# Minibinder design against a PaaI family thioesterase

Target, a PaaI family thioesterase from Gammaproteobacteria: MNDSENPKLEAVRQLPLHRHLGVTDLTAGEGRSELWLTVGEASTNPAGVLHGGVLYMLCDVASYTALLSVLDHAREAATHDIHVSVMAPATPGERVRFCGRVVQQGKRLVFTEAEARAGDRLLATARVTKTVFTPRGG

Starting binder: HVLEYIHLRSAARVYQQFLAENPELSGLSEREQFRVYFNEVLANDDDTEEDFEDYFEAIMAVLAQ

Predicted starting complex, target first:
């Protein structure tokens, strides 16, 4: 019985890369997650819009944290694959909301989805497959 | 009822990897091989025999392409 937040969620909040990018307001529960990014200098590509790689990565983080909200705390997860469709750019100063959702949790394979929006404008959708395992230590 | 196509492709690829990692299953029928994979990897606690049949048909169709 896990009646407290998975401690890995706080580790995600504190990760130096996520702090550097300006990721904030991560919440997760009941197989869903939400996190926010304000597009800034660290997260833009040479054309001056939200870097596609940051978009892919944060869709994966949203998927992962959604899973962490329902995963046994002794287990770990890793990304098997991620498919992202990008629909629109985001520009500096815009706030981007990433939402993740566990679609189906199997014994060792979990299917998740994520999306990113600036206001009502859909920036990306993602389908992410996670593997789950119990670490052997070390 | 079953996963969308992109996730089905992912599940099918994991199934092929599972068979490669478990060559002792090669003597079993296709359905029996998939049953082992379903029970150990793909299924959740709430899945029924109908869910098994749906996944078996869907993933075999993906692999037949």
């Amino acid at each position: 019985m896990n009646d407290s937040e998975n401690p890995k969620l706080e580790a995600v909040r504190q990760l130096p890369l996520h702090r550097h990018l300006g990721v904030t307001d991560l919440t997760a529960g009941e197989g869903r997650s939400e996190l926010w990014l304000t597009v800034g200098e660290a997260s833009t590509n040479p054309a001056g819009v939200l870097h596609g790689g940051v978009l892919y990565m944060l869709c994966d983080v949203a998927s992962y944290t959604a899973l962490l909200s329902v995963l046994d705390h002794a287990r770990e997860a890793a990304t098997h694959d991620i498919h992202v469709s990008v629909m629109a750019p985001a520009t500096p100063g815009e706030r981007v909301r990433f939402c993740g959702r566990v679609v189906q949790q199997g014994k060792r394979l979990v299917f998740t989805e994520a999306e990113a929006r600036a206001g009502d404008r859909l920036l990306a959708t993602a389908r992410v497959t996670k593997t789950v395992f119990t670490p052997r230590g070390g | 009822h079953v996963l969308e196509y992109i996730h089905l492709r992912s599940a099918a690829r994991v199934y092929q990897q599972f068979l490669a990692e478990n060559p002792e299953l090669s003597g079993l029928s296709e359905r029996e091989q998939f049953r082992v994979y379903f029970n150990e990897v793909l299924a959740n606690d709430d899945d029924t025999e109908e869910d098994f049949e749906d996944y078996f048909e869907a993933i075999m169709a993906v692999l037949a392409q």

All structures and binding changes here come from a computational model judging predicted interfaces, and none is measured.

## Binder helices 1 and 2

The first candidate carries F18L in helix 1 and V41A in helix 2, and is predicted to bind more weakly than the starting binder, our initial template. Alanine keeps the backbone hydrogen bonds to the target's K107 and R108 and adds one to L109, but loses valine's packing against R108. Leucine drops F18's faint contact with R108. The lost packing may outweigh the gains, which include a salt bridge from binder E40 to R108.

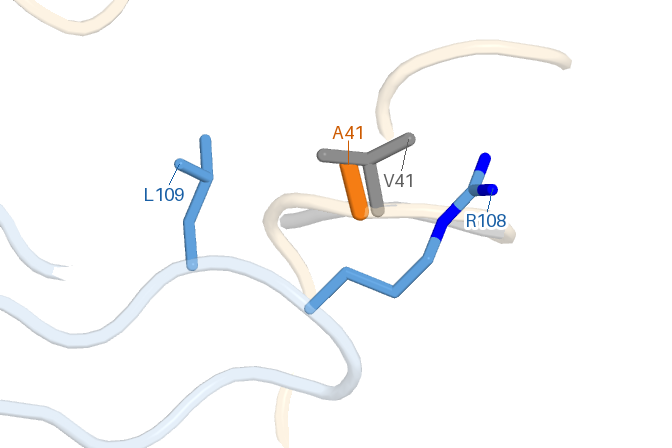
V41A beside target R108 and L109, with the old side chain gray, the new one orange and target residues blue. Only one of the repeated predictions is pictured each time, with dashes for its possible hydrogen bonds; the text goes by what most predictions agree on, which may be fewer bonds.

The R9M and R13Q swaps in helix 1 are expected to leave the binder about as able to bind. R9 only grazes the target's H83, and glutamine gives up R13's salt bridge to target D81, so that bridge seems dispensable. The template stays.

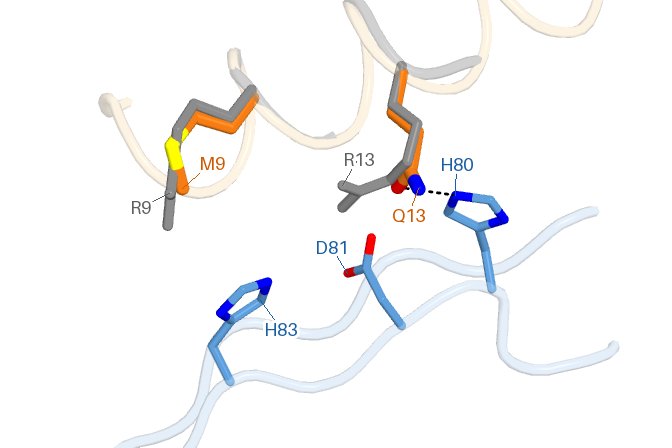
R13Q and R9M near target H80, D81 and H83.

With Q17E in helix 1 and L42F in helix 2, predicted affinity rises. Glutamate turns a marginal contact with the target's H80 into a hydrogen bond, while phenylalanine offers target F111 an aromatic partner in place of leucine. Either could explain the gain, which comes despite losing binder R13's salt bridge. This becomes the template.

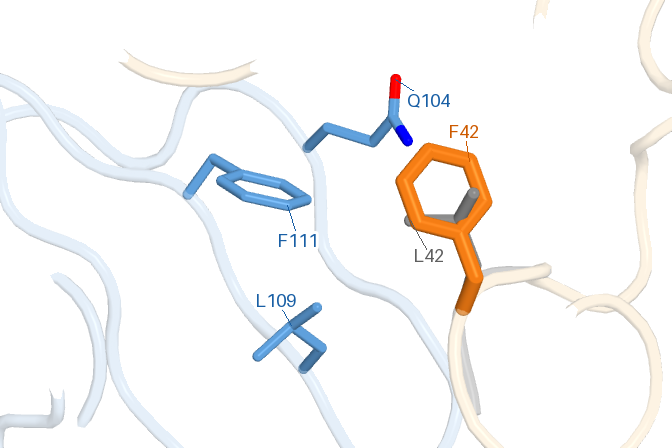
L42F with target Q104, L109 and F111.

Where E4D in the N-terminal loop and Y37F in helix 2 are made, modelled affinity climbs. The shorter aspartate keeps the salt bridge to target R127 and, in this model, sits clear of the like-charged E113. Residue 37 still only brushes target L109. Elsewhere, binder V2 and H7 meet target V103, and binder N44 hydrogen-bonds to the Q105 backbone. Both swaps carry forward.

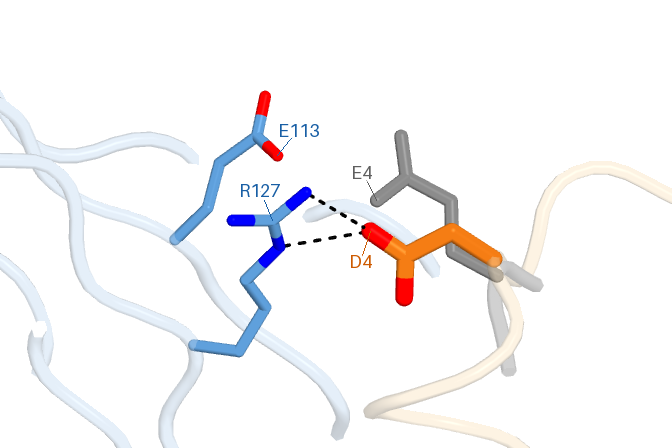
E4D with target E113 and R127.

## The target's K107 loop and neighboring strands

Our calculations indicate that E40V in helix 2, with D45R in the following loop, disfavors complex formation. The backbone hydrogen bond from residue 40 to target R108 disappears, as does D45's light contact with K107. Removing acids and adding arginine plausibly suits this basic target loop poorly. The template stays.

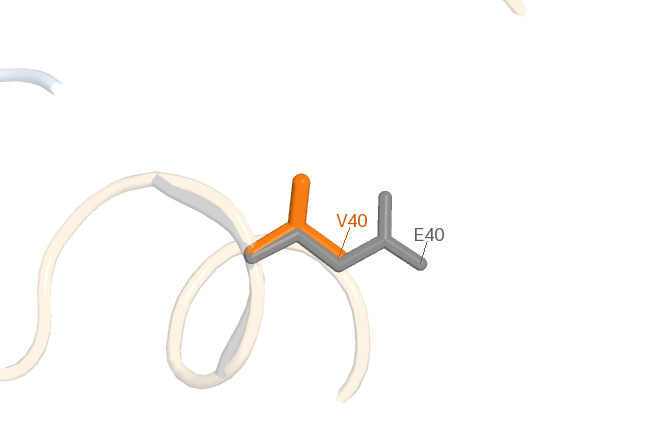
E40V, with no target residue close enough to draw.

A candidate combining E40M and F42Y in helix 2 with Y55L in helix 3 is predicted to bind far more weakly than the template. Methionine also loses the bond to target R108, and leucine gives up Y55's hydrogen bond and packing with target Q104. Y42 reaches Q104 as well as F111, evidently without compensating.

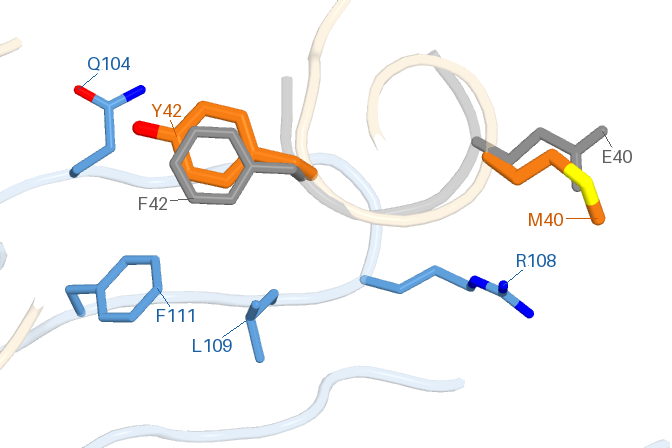
F42Y and E40M with target Q104, R108, L109 and F111.

The variant with D4Q in the N-terminal loop, S10F in helix 1 and Y55H is expected to be much less able to bind. No reliable complex emerges, so its contacts are unknown. In the template, these positions supply the salt bridge to target R127 and hydrogen bonds to D81, T129 and Q104. Phenylalanine cannot make serine's bonds and may not fit.

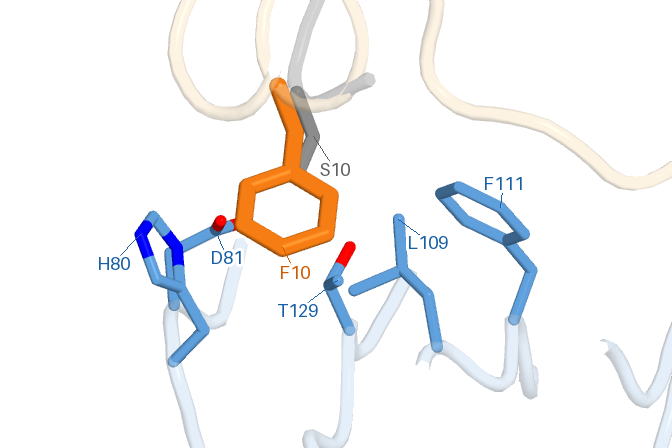
S10F laid onto the earlier design's pose, among target H80, D81, L109, F111 and T129.

Through N39D in helix 2, A43G just beyond it and F56Y in helix 3, predicted affinity rises. Residues 39 and 43 keep their backbone bonds to target K107, and residue 56 stays off the interface, so the contacts do not explain the gain. Aspartate may complement the basic loop, and glycine may ease the turn. This becomes the template.

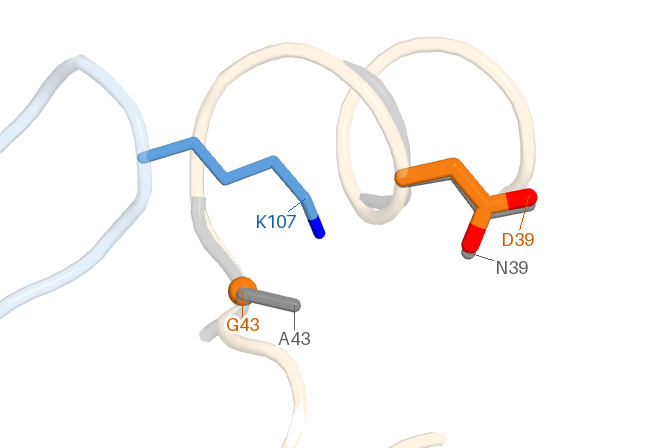
A43G and N39D beside target K107.

## The D81 and F111 surface

Where D4N and S10N are made, computed affinity drops steeply. N4 hydrogen-bonds to target E113, as does binder H7, but the salt bridge to R127 is gone. N10 keeps the bond to target T129 yet merely rests against D81. Both the charge at position 4 and the small hydroxyl at 10 may matter.

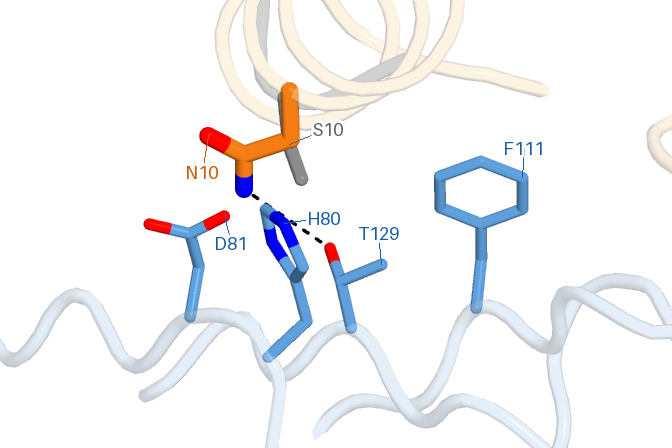
S10N with target H80, D81, F111 and T129.

The calculations indicate that L3F in the N-terminal loop, with S10Y, strongly disfavors the complex. The model cannot place this binder with confidence. In the template, L3 lies against target Q104 and F111 while S10 bonds to D81 and T129, and rings may crowd either spot.

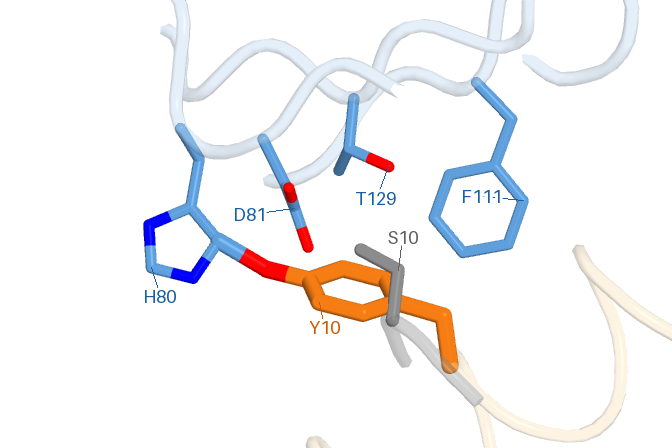
S10Y with target H80, D81, F111 and T129.

With F37L and D39E in helix 2, the binder is predicted to bind much more weakly. E39 retains the backbone bond to target K107, while L37 loses a slight contact with L109 and binder L3 leaves target Q104. These changes seem small for such a drop; the ring at 37 may support the binder's own fold.

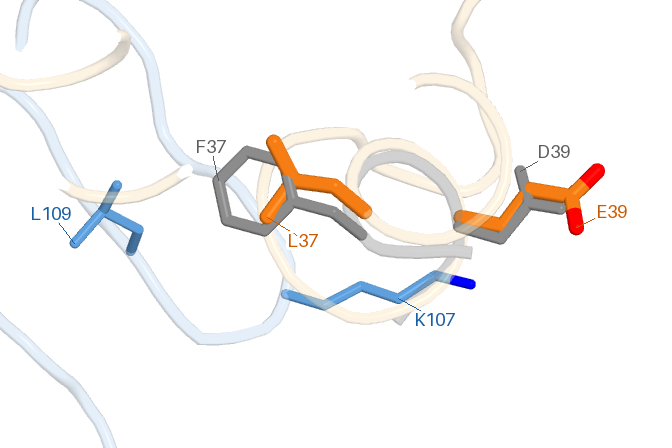
D39E and F37L near target K107 and L109.

The E40A and F42H variant, also in helix 2, is expected to be far less able to bind. Alanine, like valine and methionine, loses the backbone bond to target R108, suggesting that glutamate helps position this stretch. Histidine still meets target F111 but is a more polar partner than phenylalanine.

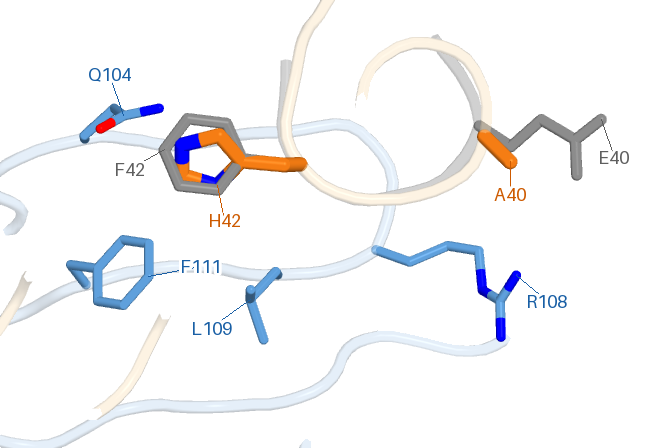
F42H and E40A with target Q104, R108, L109 and F111.

With F37Y and D39T, predicted affinity holds about steady. Tyrosine keeps a ring near target L109, and threonine preserves the backbone bond to K107, so an acid at 39 appears optional. The template stays.

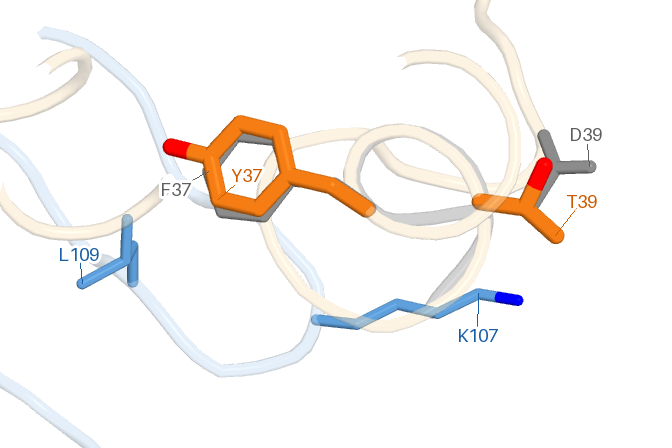
D39T and F37Y near target K107 and L109.

## The binder's loops and their neighbors

Where H1Q at the N-terminus and D47F in the loop after helix 2 are made, modelled affinity climbs. Residue 1 has no lasting target contact in either form. Phenylalanine, unlike aspartate, lies against target Q104, making it the likelier contributor, although binder V2 loses its packing with V103. This becomes the template.

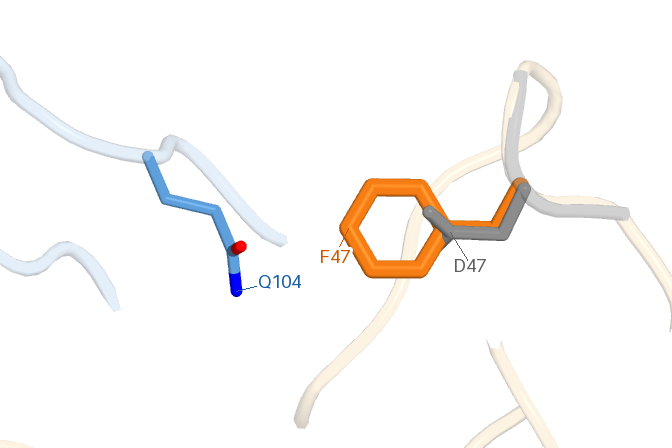
D47F beside target Q104.

Our calculations find V2K in the N-terminal loop, with R13E in helix 1, roughly neutral. Residue 2 skims target V103 and Q104 either way. E13 puts a like charge near target D81 at no evident net cost, again suggesting a tolerant position. Neither swap is kept.

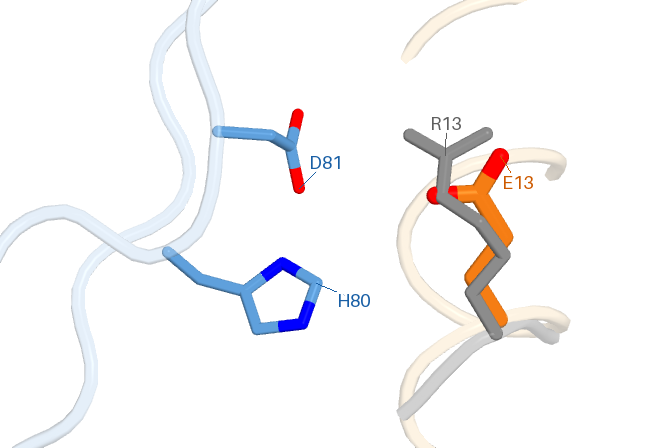
R13E near target H80 and D81.

A candidate with N44Y and F47K, both in the loop after helix 2, is predicted to bind more weakly than the template. Tyrosine trades the hydrogen bond to the target's Q105 backbone for packing against Q104, while lysine loses F47's contact there. The new ring apparently cannot replace both interactions.

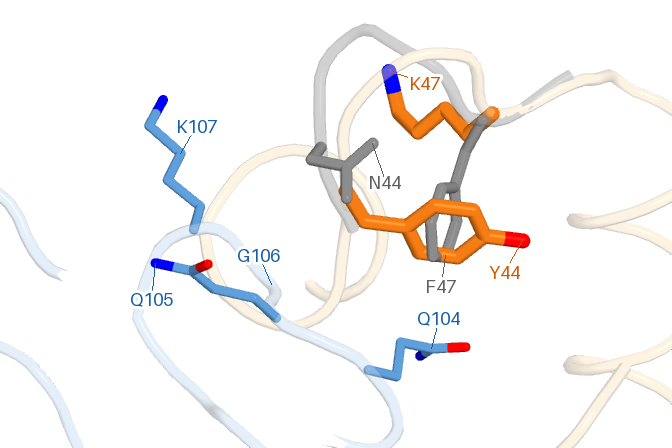
N44Y and F47K with target Q104, Q105, G106 and K107.

Together, D4H, A11L in helix 1 and N44V are expected to leave the binder much less able to bind. No dependable arrangement is found. The swaps remove the acid that pairs with target R127 and the amide that bonds to Q105, and leucine may overfill A11's space against F111.

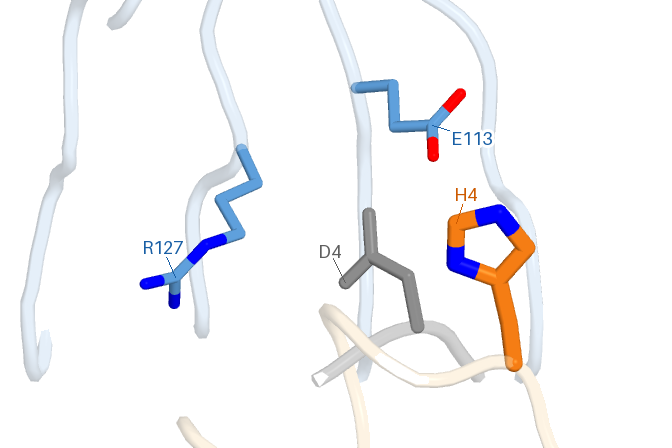
D4H with target E113 and R127.

With S10Y and A11W, adjacent in helix 1, predicted affinity falls sharply and the binder's placement is uncertain. Large rings replace small residues facing target D81, T129 and F111, and probably keep the helix from seating on the strands.

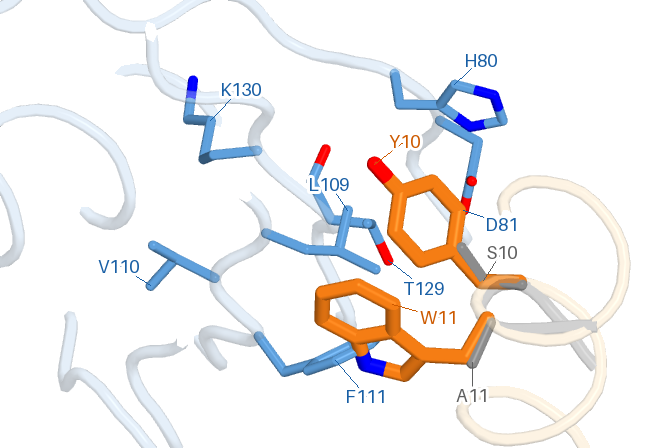
S10Y and A11W laid onto the earlier design's pose, near target H80, D81, L109, F111 and T129.

Where V2L and F42R are made, computed affinity plunges, again without a trustworthy complex. Binder V2 is peripheral, so suspicion falls on arginine, which replaces a hydrophobic partner of target F111 with a charge.

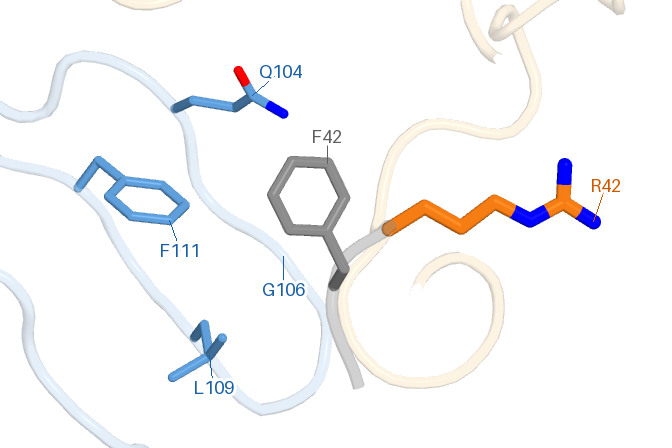
F42R with target Q104, G106, L109 and F111.

## The whole interface

The best design is the template reached with H1Q and D47F, and it also carries E4D, Q17E, Y37F, N39D, L42F, A43G and F56Y. It is predicted to bind far better than the start, with a confidently modelled interface.

Its sequence: QVLDYIHLRSAARVYQEFLAENPELSGLSEREQFRVFFDEVFGNDDFTEEDFEDYYEAIMAVLAQ

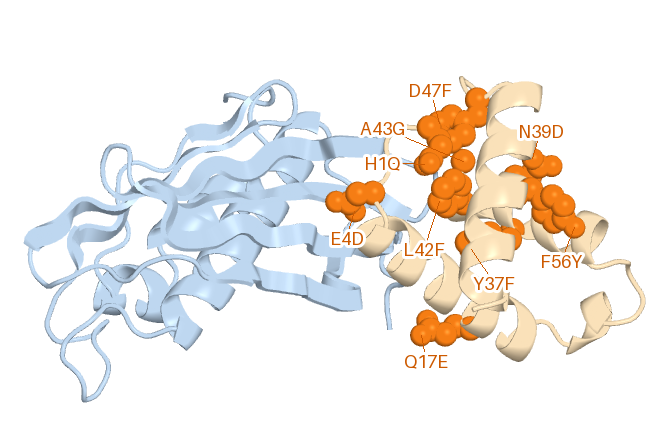
The final complex, with the target pale blue, the binder pale orange and side chains that differ from the start as orange spheres.

Since swaps always come in groups, individual preferences are inferences. On the target's strands, the predictions favor surrounding F111 with binder L3, H7, a small A11 and a nonpolar ring at 42. Binder I6 covers target H83 and R127, and V14 covers H80 and L109. The favored polar partners are a small serine at 10 for target D81 and T129, aspartate at 4 for R127, and glutamate at 17 for H80.

The target's K107 to L109 stretch is held largely by backbone hydrogen bonds from binder residues 39, 40, 41 and 43. Here the predictions favor glutamate at 40, valine at 41 and a ring at 37, with D45 forming a salt bridge to K107. Binder N44 bonds to the target's Q105 backbone, while F47 and Y55 flank Q104.

Binder positions 2, 9 and 13 appear tolerant. The predictions disfavor larger side chains at 10 or 11, more polar ones at 42, loss of the acid at 4 or 40, and loss of the aromatic contacts with target Q104.